Side-chain requirements of a nanobody interface on a VRR-NUC domain protein

The surface covered by the binder was made up of a helix bearing aromatic and aliphatic side chains, a neighbouring strand with backbone groups available for hydrogen bonding, part of a second helix, and a loop near the C-terminus. It belonged to a VRR-NUC domain-containing protein from Pseudomonadota, and the sequence used may represent a single domain of that protein. The binder was a nanobody (VHH), numbered here sequentially along its chain and not by an antibody convention. All structures and all changes in binding came from computation, and none was measured.

Target sequence: MLEKEIEKYLCDQIKKVGGTCEKFTSPNRRSVPDRLITLPFQPIFFVECKAPKKKPTEAQERDHQRRREMGVHVYVIDSKESVDTLLLYRLPVEGDYAH

Starting nanobody: QVQLVESGGGLVQAGGSLRLSCAASGNIYSINIYGWYRQTPGSQRELVATIEFRGGGGAGNTNYVDSVKGRFTISGDNAKNTVYLQMSSLKPEDTAVYYCNLLDIDERRGLLYTYWGQGTQVTVSS

Predicted structure:
Amino acid sequence: MLEKEIEKYLCDQIKKVGGTCEKFTSPNRRSVPDRLITLPFQPIFFVECKAPKKKPTEAQERDHQRRREMGVHVYVIDSKESVDTLLLYRLPVEGDYAH
Amino acid sequence: QVQLVESGGGLVQAGGSLRLSCAASGNIYSINIYGWYRQTPGSQRELVATIEFRGGGGAGNTNYVDSVKGRFTISGDNAKNTVYLQMSSLKPEDTAVYYCNLLDIDERRGLLYTYWGQGTQVTVSS
Repeated sequence: MLEKEIEKYLCDQIKKVGGTCEKFTSPNRRSVPDRLITLPFQPIFFVECKAPKKKPTEAQERDHQRRREMGVHVYVIDSKESVDTLLLYRLPVEGDYAH
Repeated sequence: QVQLVESGGGLVQAGGSLRLSCAASGNIYSINIYGWYRQTPGSQRELVATIEFRGGGGAGNTNYVDSVKGRFTISGDNAKNTVYLQMSSLKPEDTAVYYCNLLDIDERRGLLYTYWGQGTQVTVSS
């Protein structure tokens, strides 16, 4: 499965639950996460999309860690299953909005 | 590697009870979610109940789908990496293969891991 197919699946699933899945770029920084995700009444988070079994580069890991140190969530997905896992983790079954 | 082993399935008459167990082997992170899912032939696997552990040894946060509320109880002992599904007032429509799922979360690296058990058959006769 290609990285683009996984990224499309992520965005399709986010939209189905009322969220947004915007491509993230920064003119001042390379290696930023691929997607900025919003969900109703929840903190924003970022997602780095990878081809199956691939890991973030060292530059990406440094960028992700800087964001995590400031309390911003950055997740790494590499399959449809990891997207489904992320949604289960971030979308509460009974309306708990803060994870 | 984490492996999940379900047990406790079987044949029971309507109105009866069963207790399913799911034991996870291996090292898991302190933040994790177990789920019970069920599947009948020709249908998609559907969620039944979840229990989320956030570290610190608390009694996990539970959730249920409407069709099982009041009849099924999920519980767990995170120190033993084991969760249970107590099923009561069973109906023929509860007949399915029940699967344990574990979502194991490495928050420091943003990594999410999913594991599935082999499944255990539950059959409720009328």

In the starting model, the target's helical Tyr89 was met by the binder's Ile31 and Ile33 from CDR1 and by Ile105 and Glu107 from CDR3, the last through a hydrogen bond. Further along CDR3, the backbone of Arg109 bonded to target Arg68, and Gly110 paired backbone to backbone with Val76 in the target's strand. The binder's Leu103 rested on Thr85, Leu111 on Val76, and Leu112 on Tyr75 and Leu86, while framework Asn63 lay against the target's loop residue Val93. Each candidate was made from, and compared with, the best design up to that point, called the parent sequence.

For the first candidate, I31S in CDR1, the predicted verdict was that binding worsened. Ile31 had packed against the target's Tyr89, and with serine in its place the nanobody could not be positioned with confidence. A small polar side chain offers an aromatic ring much less nonpolar surface than isoleucine does, which probably accounted for the loss. Ile31 was retained.

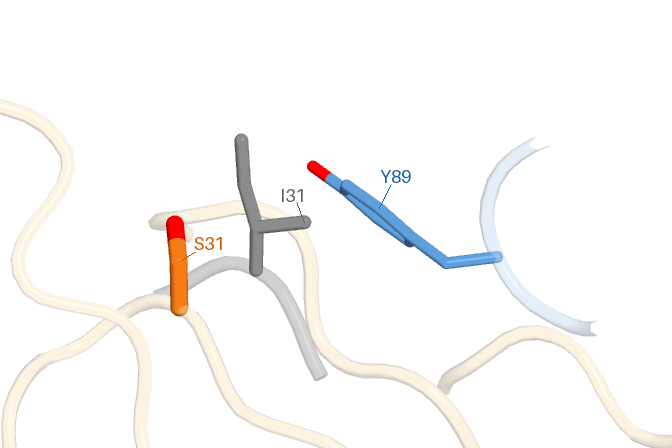
The I31S edit beside target Tyr89, with the old side chain in gray, the new one in orange and target residues in blue, as in all the close-ups. Throughout, dashed lines are the polar contacts of just the one model drawn; the text follows the consensus of the predictions, so the two can differ.

The binder with R108S, in CDR3, was a stronger predicted hit than the parent sequence. Arg108 had only grazed the target's Gln65 and Arg68, whereas Ser108 made a backbone hydrogen bond to Arg68. Removing a long, positively charged side chain from the vicinity of another arginine may have let the loop settle closer to the target. R108S was carried forward.

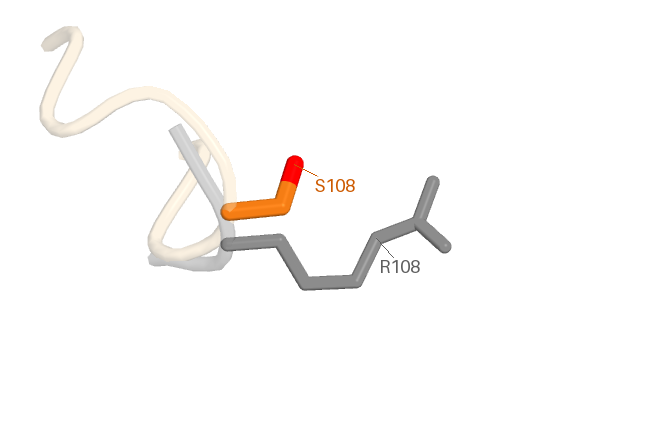
The R108S edit, with no target residue near enough to be drawn.

With that new parent sequence as the baseline, I33M+T50E raised the predicted affinity. Met33 in CDR1 packed on the target's Tyr89, as isoleucine had, and position 50 in CDR2 had no consistent contact with the target before or after. The pose shifted, however, so that the binder's Glu107 lost its hydrogen bond to Tyr89 and its Asp66 came near the like-charged target Asp96. Neither change looks favorable, and the contacts therefore did not explain the gain. Flexible methionine may have fitted the ring better, but this comparison could not separate the two edits. Both were kept.

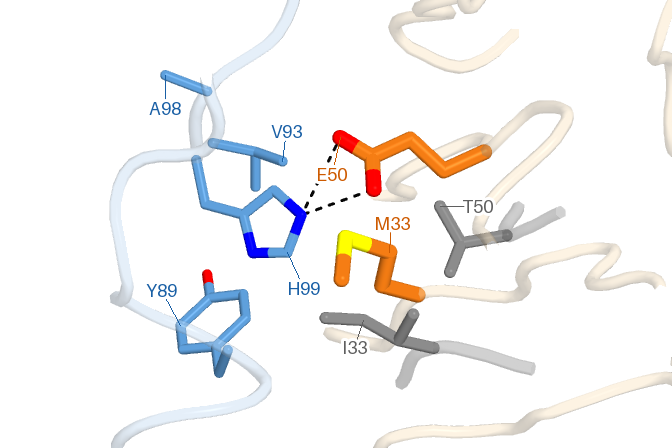
The I33M+T50E edits, shown with target Tyr89, Val93, Ala98 and His99.

When G110S was present, the binder's hold on the target was predicted to loosen greatly. Gly110 had formed the backbone hydrogen bond between CDR3 and the target's Val76, and the serine variant yielded no reliable pose. Glycine can adopt backbone angles that are unfavorable for other residues and allows two chains to approach very closely, and either property could have been needed here. The edit was discarded.

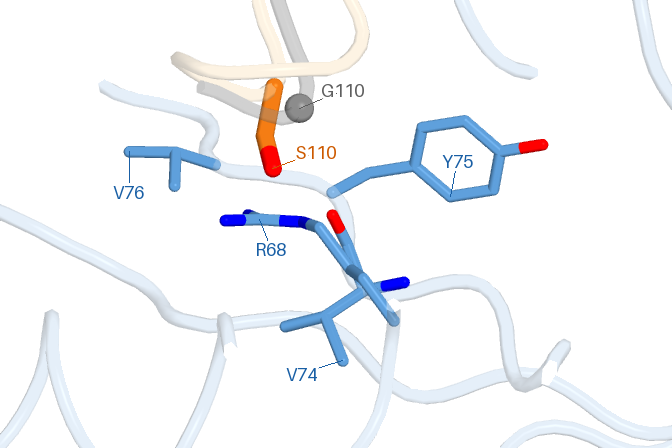
The G110S variant laid onto the pose of the parent sequence, with target Arg68, Val74, Tyr75 and Val76.

The E50N+E107Q variant was built next and was, by prediction, a stronger binder than the parent sequence. Asn50 brushed the target's Val93, where glutamate had made no lasting contact, and Gln107 stayed in the same light contact with Arg68 and His73 that Glu107 had by then. Larger changes occurred elsewhere on the binder: framework Leu47 now packed on Val93, Glu52 of CDR2 packed on Tyr89, and Asp66 no longer lay close to target Asp96. Shedding negative charge may have eased the approach to the target's C-terminal loop, which carries Glu94 and Asp96. Both edits entered the parent sequence.

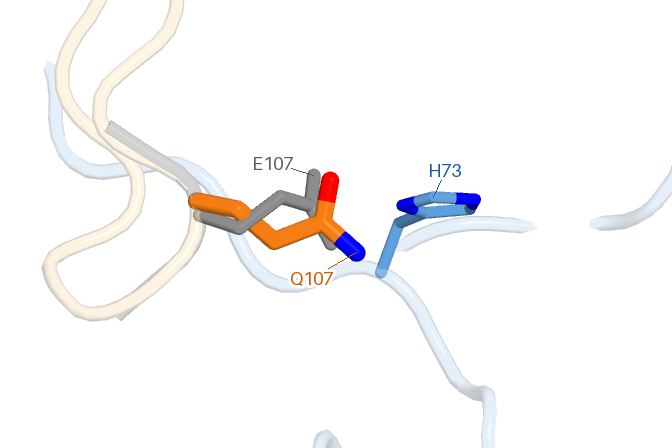
The E107Q edit of this pair, shown with target His73.

For Y113R+T114D, late in CDR3, the computed verdict was much poorer binding. Tyr113 had only lightly touched the target's Thr85, and Thr114 had been similarly peripheral to Glu81 and Thr85, yet the variant had no trustworthy pose. Aspartate could have been repelled by Glu81, or the loss of tyrosine could have disturbed the loop's own structure. The effect could not be assigned to either edit, and neither was kept.

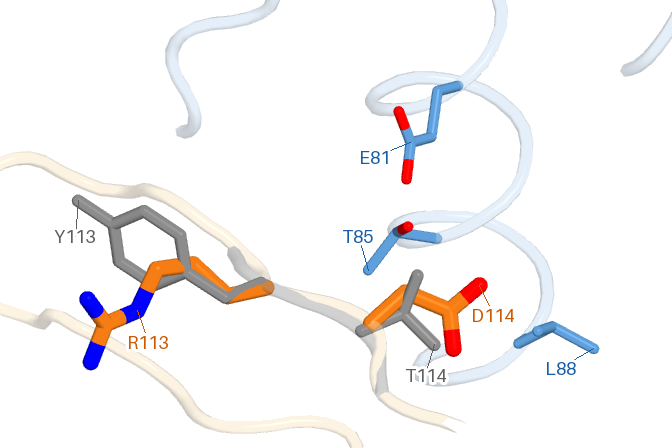
The Y113R+T114D variant superimposed on the earlier pose, with target Glu81, Thr85 and Leu88.

The binder with Q107E, which restored the original glutamate, was predicted to be a comparable hit to the parent sequence. Glu107 formed a hydrogen bond to the target's His73, which glutamine had scarcely touched, but this brought no net benefit, perhaps because an exposed polar group is about as well satisfied by water. The result also suggested that the earlier gain from E50N+E107Q owed more to position 50. Gln107 remained.

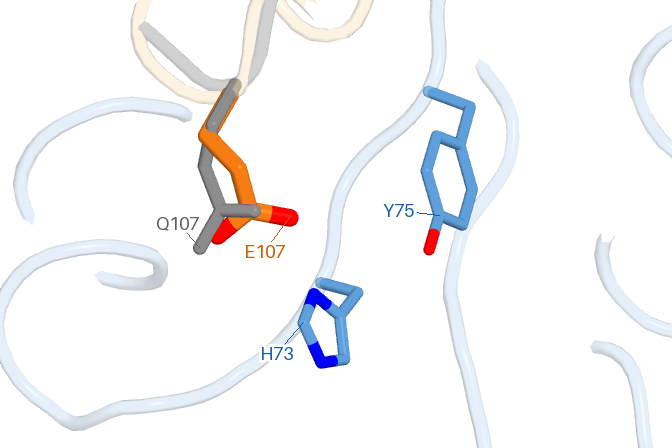
The Q107E edit, shown with target His73 and Tyr75.

Relative to the parent sequence, M33I+L111P sharply lowered the predicted affinity. Met33 had packed on the target's Tyr89 and Leu111 on Val76, and no dependable pose was found once both were replaced. Proline lacks a backbone NH and restricts the chain, a plausible liability next to the strand pairing at Gly110, although the change at position 33 could equally have been responsible. The pair was rejected.

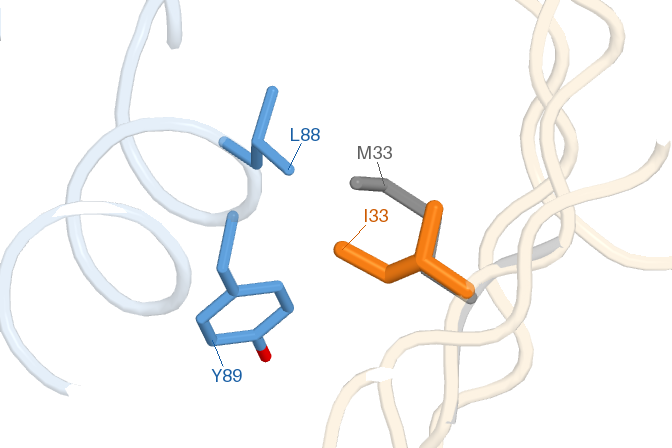
The M33I edit of this pair, laid onto the earlier pose beside target Leu88 and Tyr89.

With I31L+G110A present, the binder's hold was expected to become far looser. Ile31 was by this stage only marginally in contact with the target's Tyr89, while Gly110 still bonded to the backbone of Val76. The variant could not be placed confidently. Because serine alone at position 110 had produced the same result, alanine was the likelier cause, which would mean that even a methyl group was too much there. The effect of Leu31 remained unknown, and neither edit was adopted.

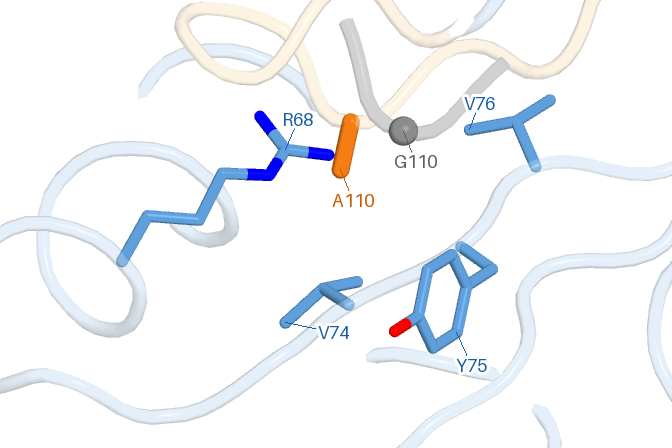
The G110A edit of this pair, shown with target Arg68, Val74, Tyr75 and Val76.

The Q107R variant, built from the same parent sequence, was predicted to be by far the weaker binder. Gln107 had made only glancing contact with the target's Arg68 and His73, but with arginine the model no longer settled on a pose. Since glutamine and glutamate had both been accommodated, the probable difficulty was a longer, positively charged side chain close to Arg68. This reading agreed with the benefit of removing arginine from position 108. Gln107 was again retained.

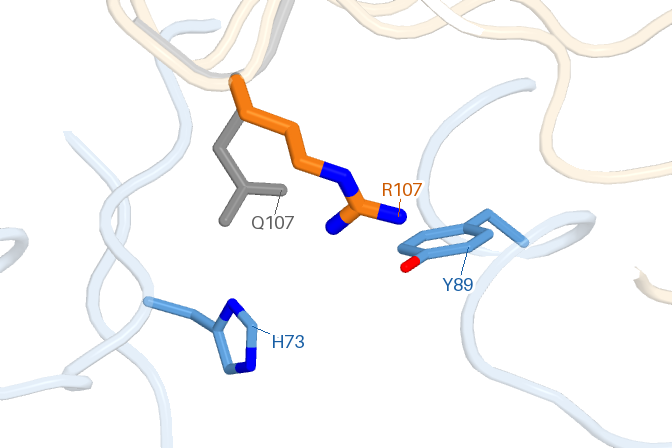
The Q107R edit, shown with target His73 and Tyr89.

For M33I on its own, the predicted verdict was that binding worsened severely. The packing of Met33 on the target's Tyr89 gave way to an uncertain pose, so this reversion was sufficient to explain the result of M33I+L111P without implicating proline. Isoleucine had nevertheless packed on Tyr89 in the starting design. Its branched, less adaptable side chain presumably did not suit the shifted arrangement reached since then, and the preference for methionine may depend on that context. Met33 was kept.

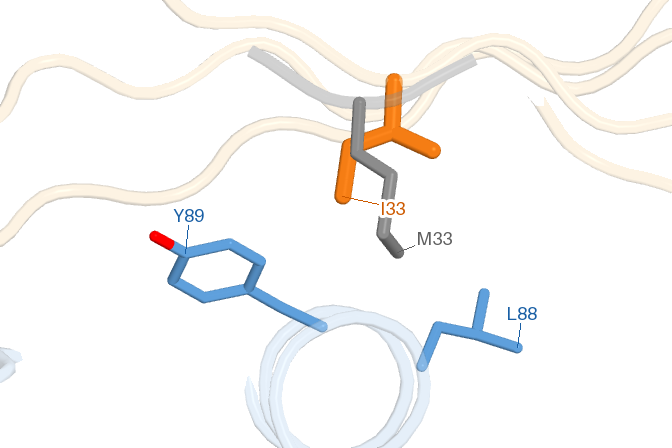
The single M33I edit, shown with target Leu88 and Tyr89.

The binder with S108W was a weaker predicted hit than the parent sequence. Trp108 preserved the backbone hydrogen bond to the target's Arg68 and added one to Gln65, so the contacts alone did not account for the decline. Serine had now outperformed both arginine and tryptophan, suggesting that bulk was unhelpful at a position that engaged the target through its main chain. Ser108 stayed.

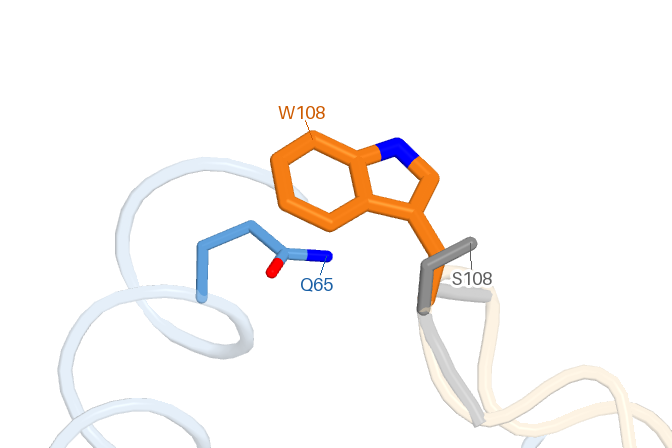
The S108W edit, shown with target Gln65.

Against the same baseline, E52L in CDR2 greatly lowered the predicted affinity. In the parent sequence Glu52 both packed on the target's Tyr89 and hydrogen-bonded to it, whereas the leucine variant had no credible pose. Leucine can supply nonpolar contact but cannot accept a hydrogen bond from a tyrosine hydroxyl, so the polar interaction appeared to matter. The edit was dropped.

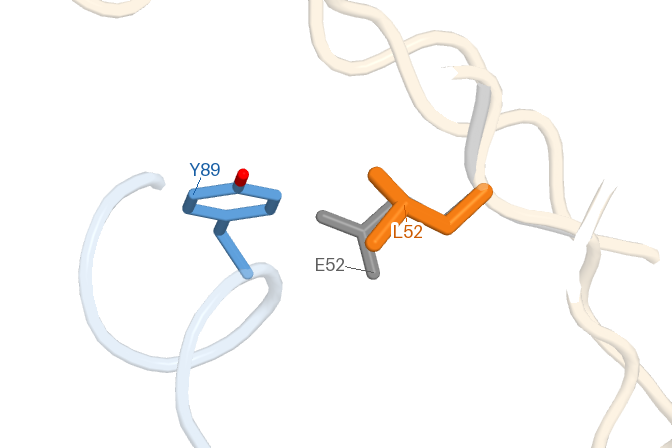
The E52L variant placed on the earlier pose, with target Tyr89.

When N101G+S108N was introduced into CDR3, the hold on the target was predicted to slacken markedly. Asn101 had just reached the target's Leu88, Ser108 had provided a backbone bond to Arg68, and the variant's position was left unresolved. Glycine at the base of CDR3 may have made the loop too mobile, and asparagine may have suited position 108 less well than serine. The two could not be distinguished, and both were set aside.

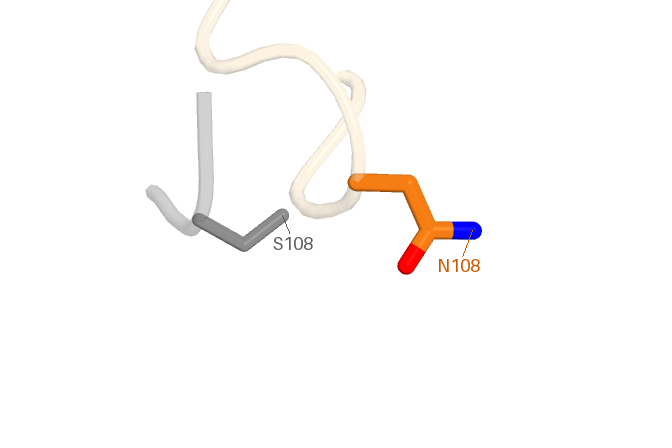
The S108N edit of this pair on the earlier pose, with no target residue close enough to appear.

The T114S variant was built from the parent sequence and proved the stronger binder in the prediction. Thr114 had only skimmed the target's Glu81 and Thr85, whereas Ser114 packed on Thr85. Losing a methyl group while keeping the hydroxyl probably allowed this part of CDR3 to lie closer to the helix without adding charge near Glu81. T114S was carried forward.

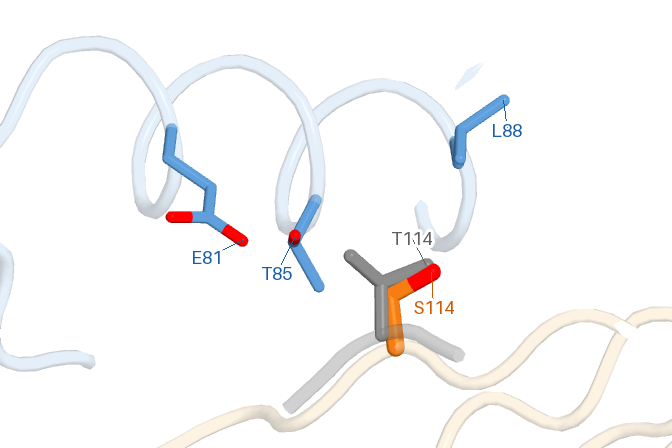
The T114S edit, shown with target Glu81, Thr85 and Leu88.

For L103D+I105D, the computed verdict was a large deterioration in binding. Leu103 had packed on the target's Leu88 and Tyr89, and Ile105 on Tyr89, and with aspartate at both CDR3 positions no convincing pose emerged. Burying carboxylates against a hydrophobic patch carries a high desolvation cost, which was the likely explanation, although the share of each edit was unknown. Both original residues were retained.

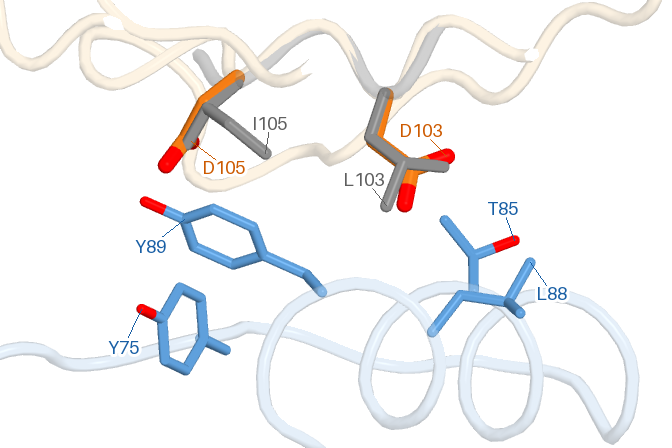
The L103D+I105D variant overlaid on the earlier pose, with target Tyr75, Thr85, Leu88 and Tyr89.

The binder with E52R+L112K was predicted to be a much weaker hit than the parent sequence. Glu52 had bonded to and packed on the target's Tyr89, while Leu112 had nestled among Tyr75, Leu86 and Tyr89. The variant could not be positioned reliably. Arginine, like leucine before it, removed the hydrogen-bond acceptor at position 52, and lysine brought a charge into a largely nonpolar site. Either might have been enough, and neither was kept.

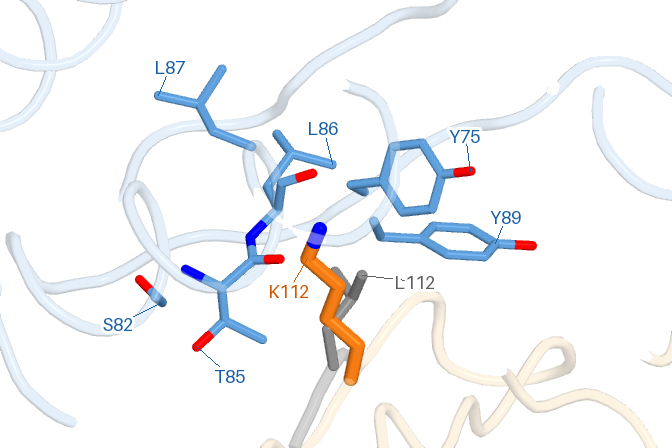
The L112K edit of this pair on the earlier pose, with target Tyr75, Ser82, Thr85, Leu86, Leu87 and Tyr89.

The best design overall was therefore the parent sequence established by T114S, which differed from the start by I33M+T50N+E107Q+R108S+T114S. It was predicted to bind far better than the starting nanobody, and its interface was modelled with confidence.

Final nanobody: QVQLVESGGGLVQAGGSLRLSCAASGNIYSINMYGWYRQTPGSQRELVANIEFRGGGGAGNTNYVDSVKGRFTISGDNAKNTVYLQMSSLKPEDTAVYYCNLLDIDQSRGLLYSYWGQGTQVTVSS

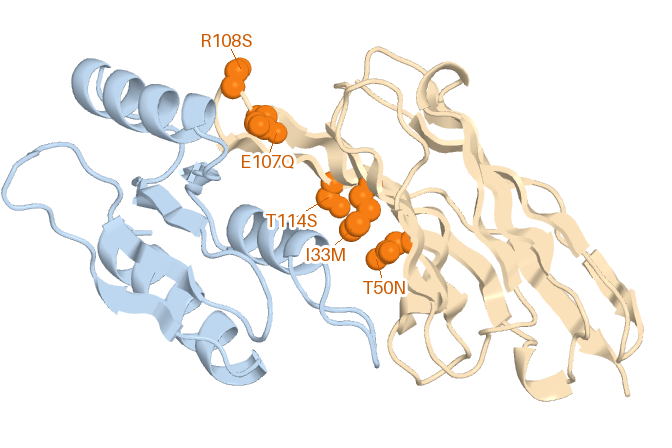
The whole final complex, with the target in pale blue, the binder in pale orange and the side chains that differ from the start as orange spheres.

Taken together, the predictions favored a binder organized around the target's Tyr89. That residue was best met by flexible Met33, which also reached target His99, by a hydrogen-bond acceptor at Glu52, and by aliphatic side chains at 103, 105 and 112, which also covered Leu88, Leu86 and Tyr75. A second anchor was the backbone of CDR3, where the models preferred glycine at 110 against target Val76, with Leu111 packed alongside, and a small serine at 108, bonded like Arg109 to Arg68. At the margins they favored serine at 114 against Thr85, either glutamine or glutamate at 107, and a neutral asparagine at 50, with framework Leu47 and Asn63 resting on Val93. They disfavored serine at 31, a return to isoleucine at 33, loss of the acceptor at 52, a side chain at 110, arginine at 107 and bulk at 108. On the less certain evidence of paired edits, they also argued against placing charged residues on the hydrophobic patch around Tyr89.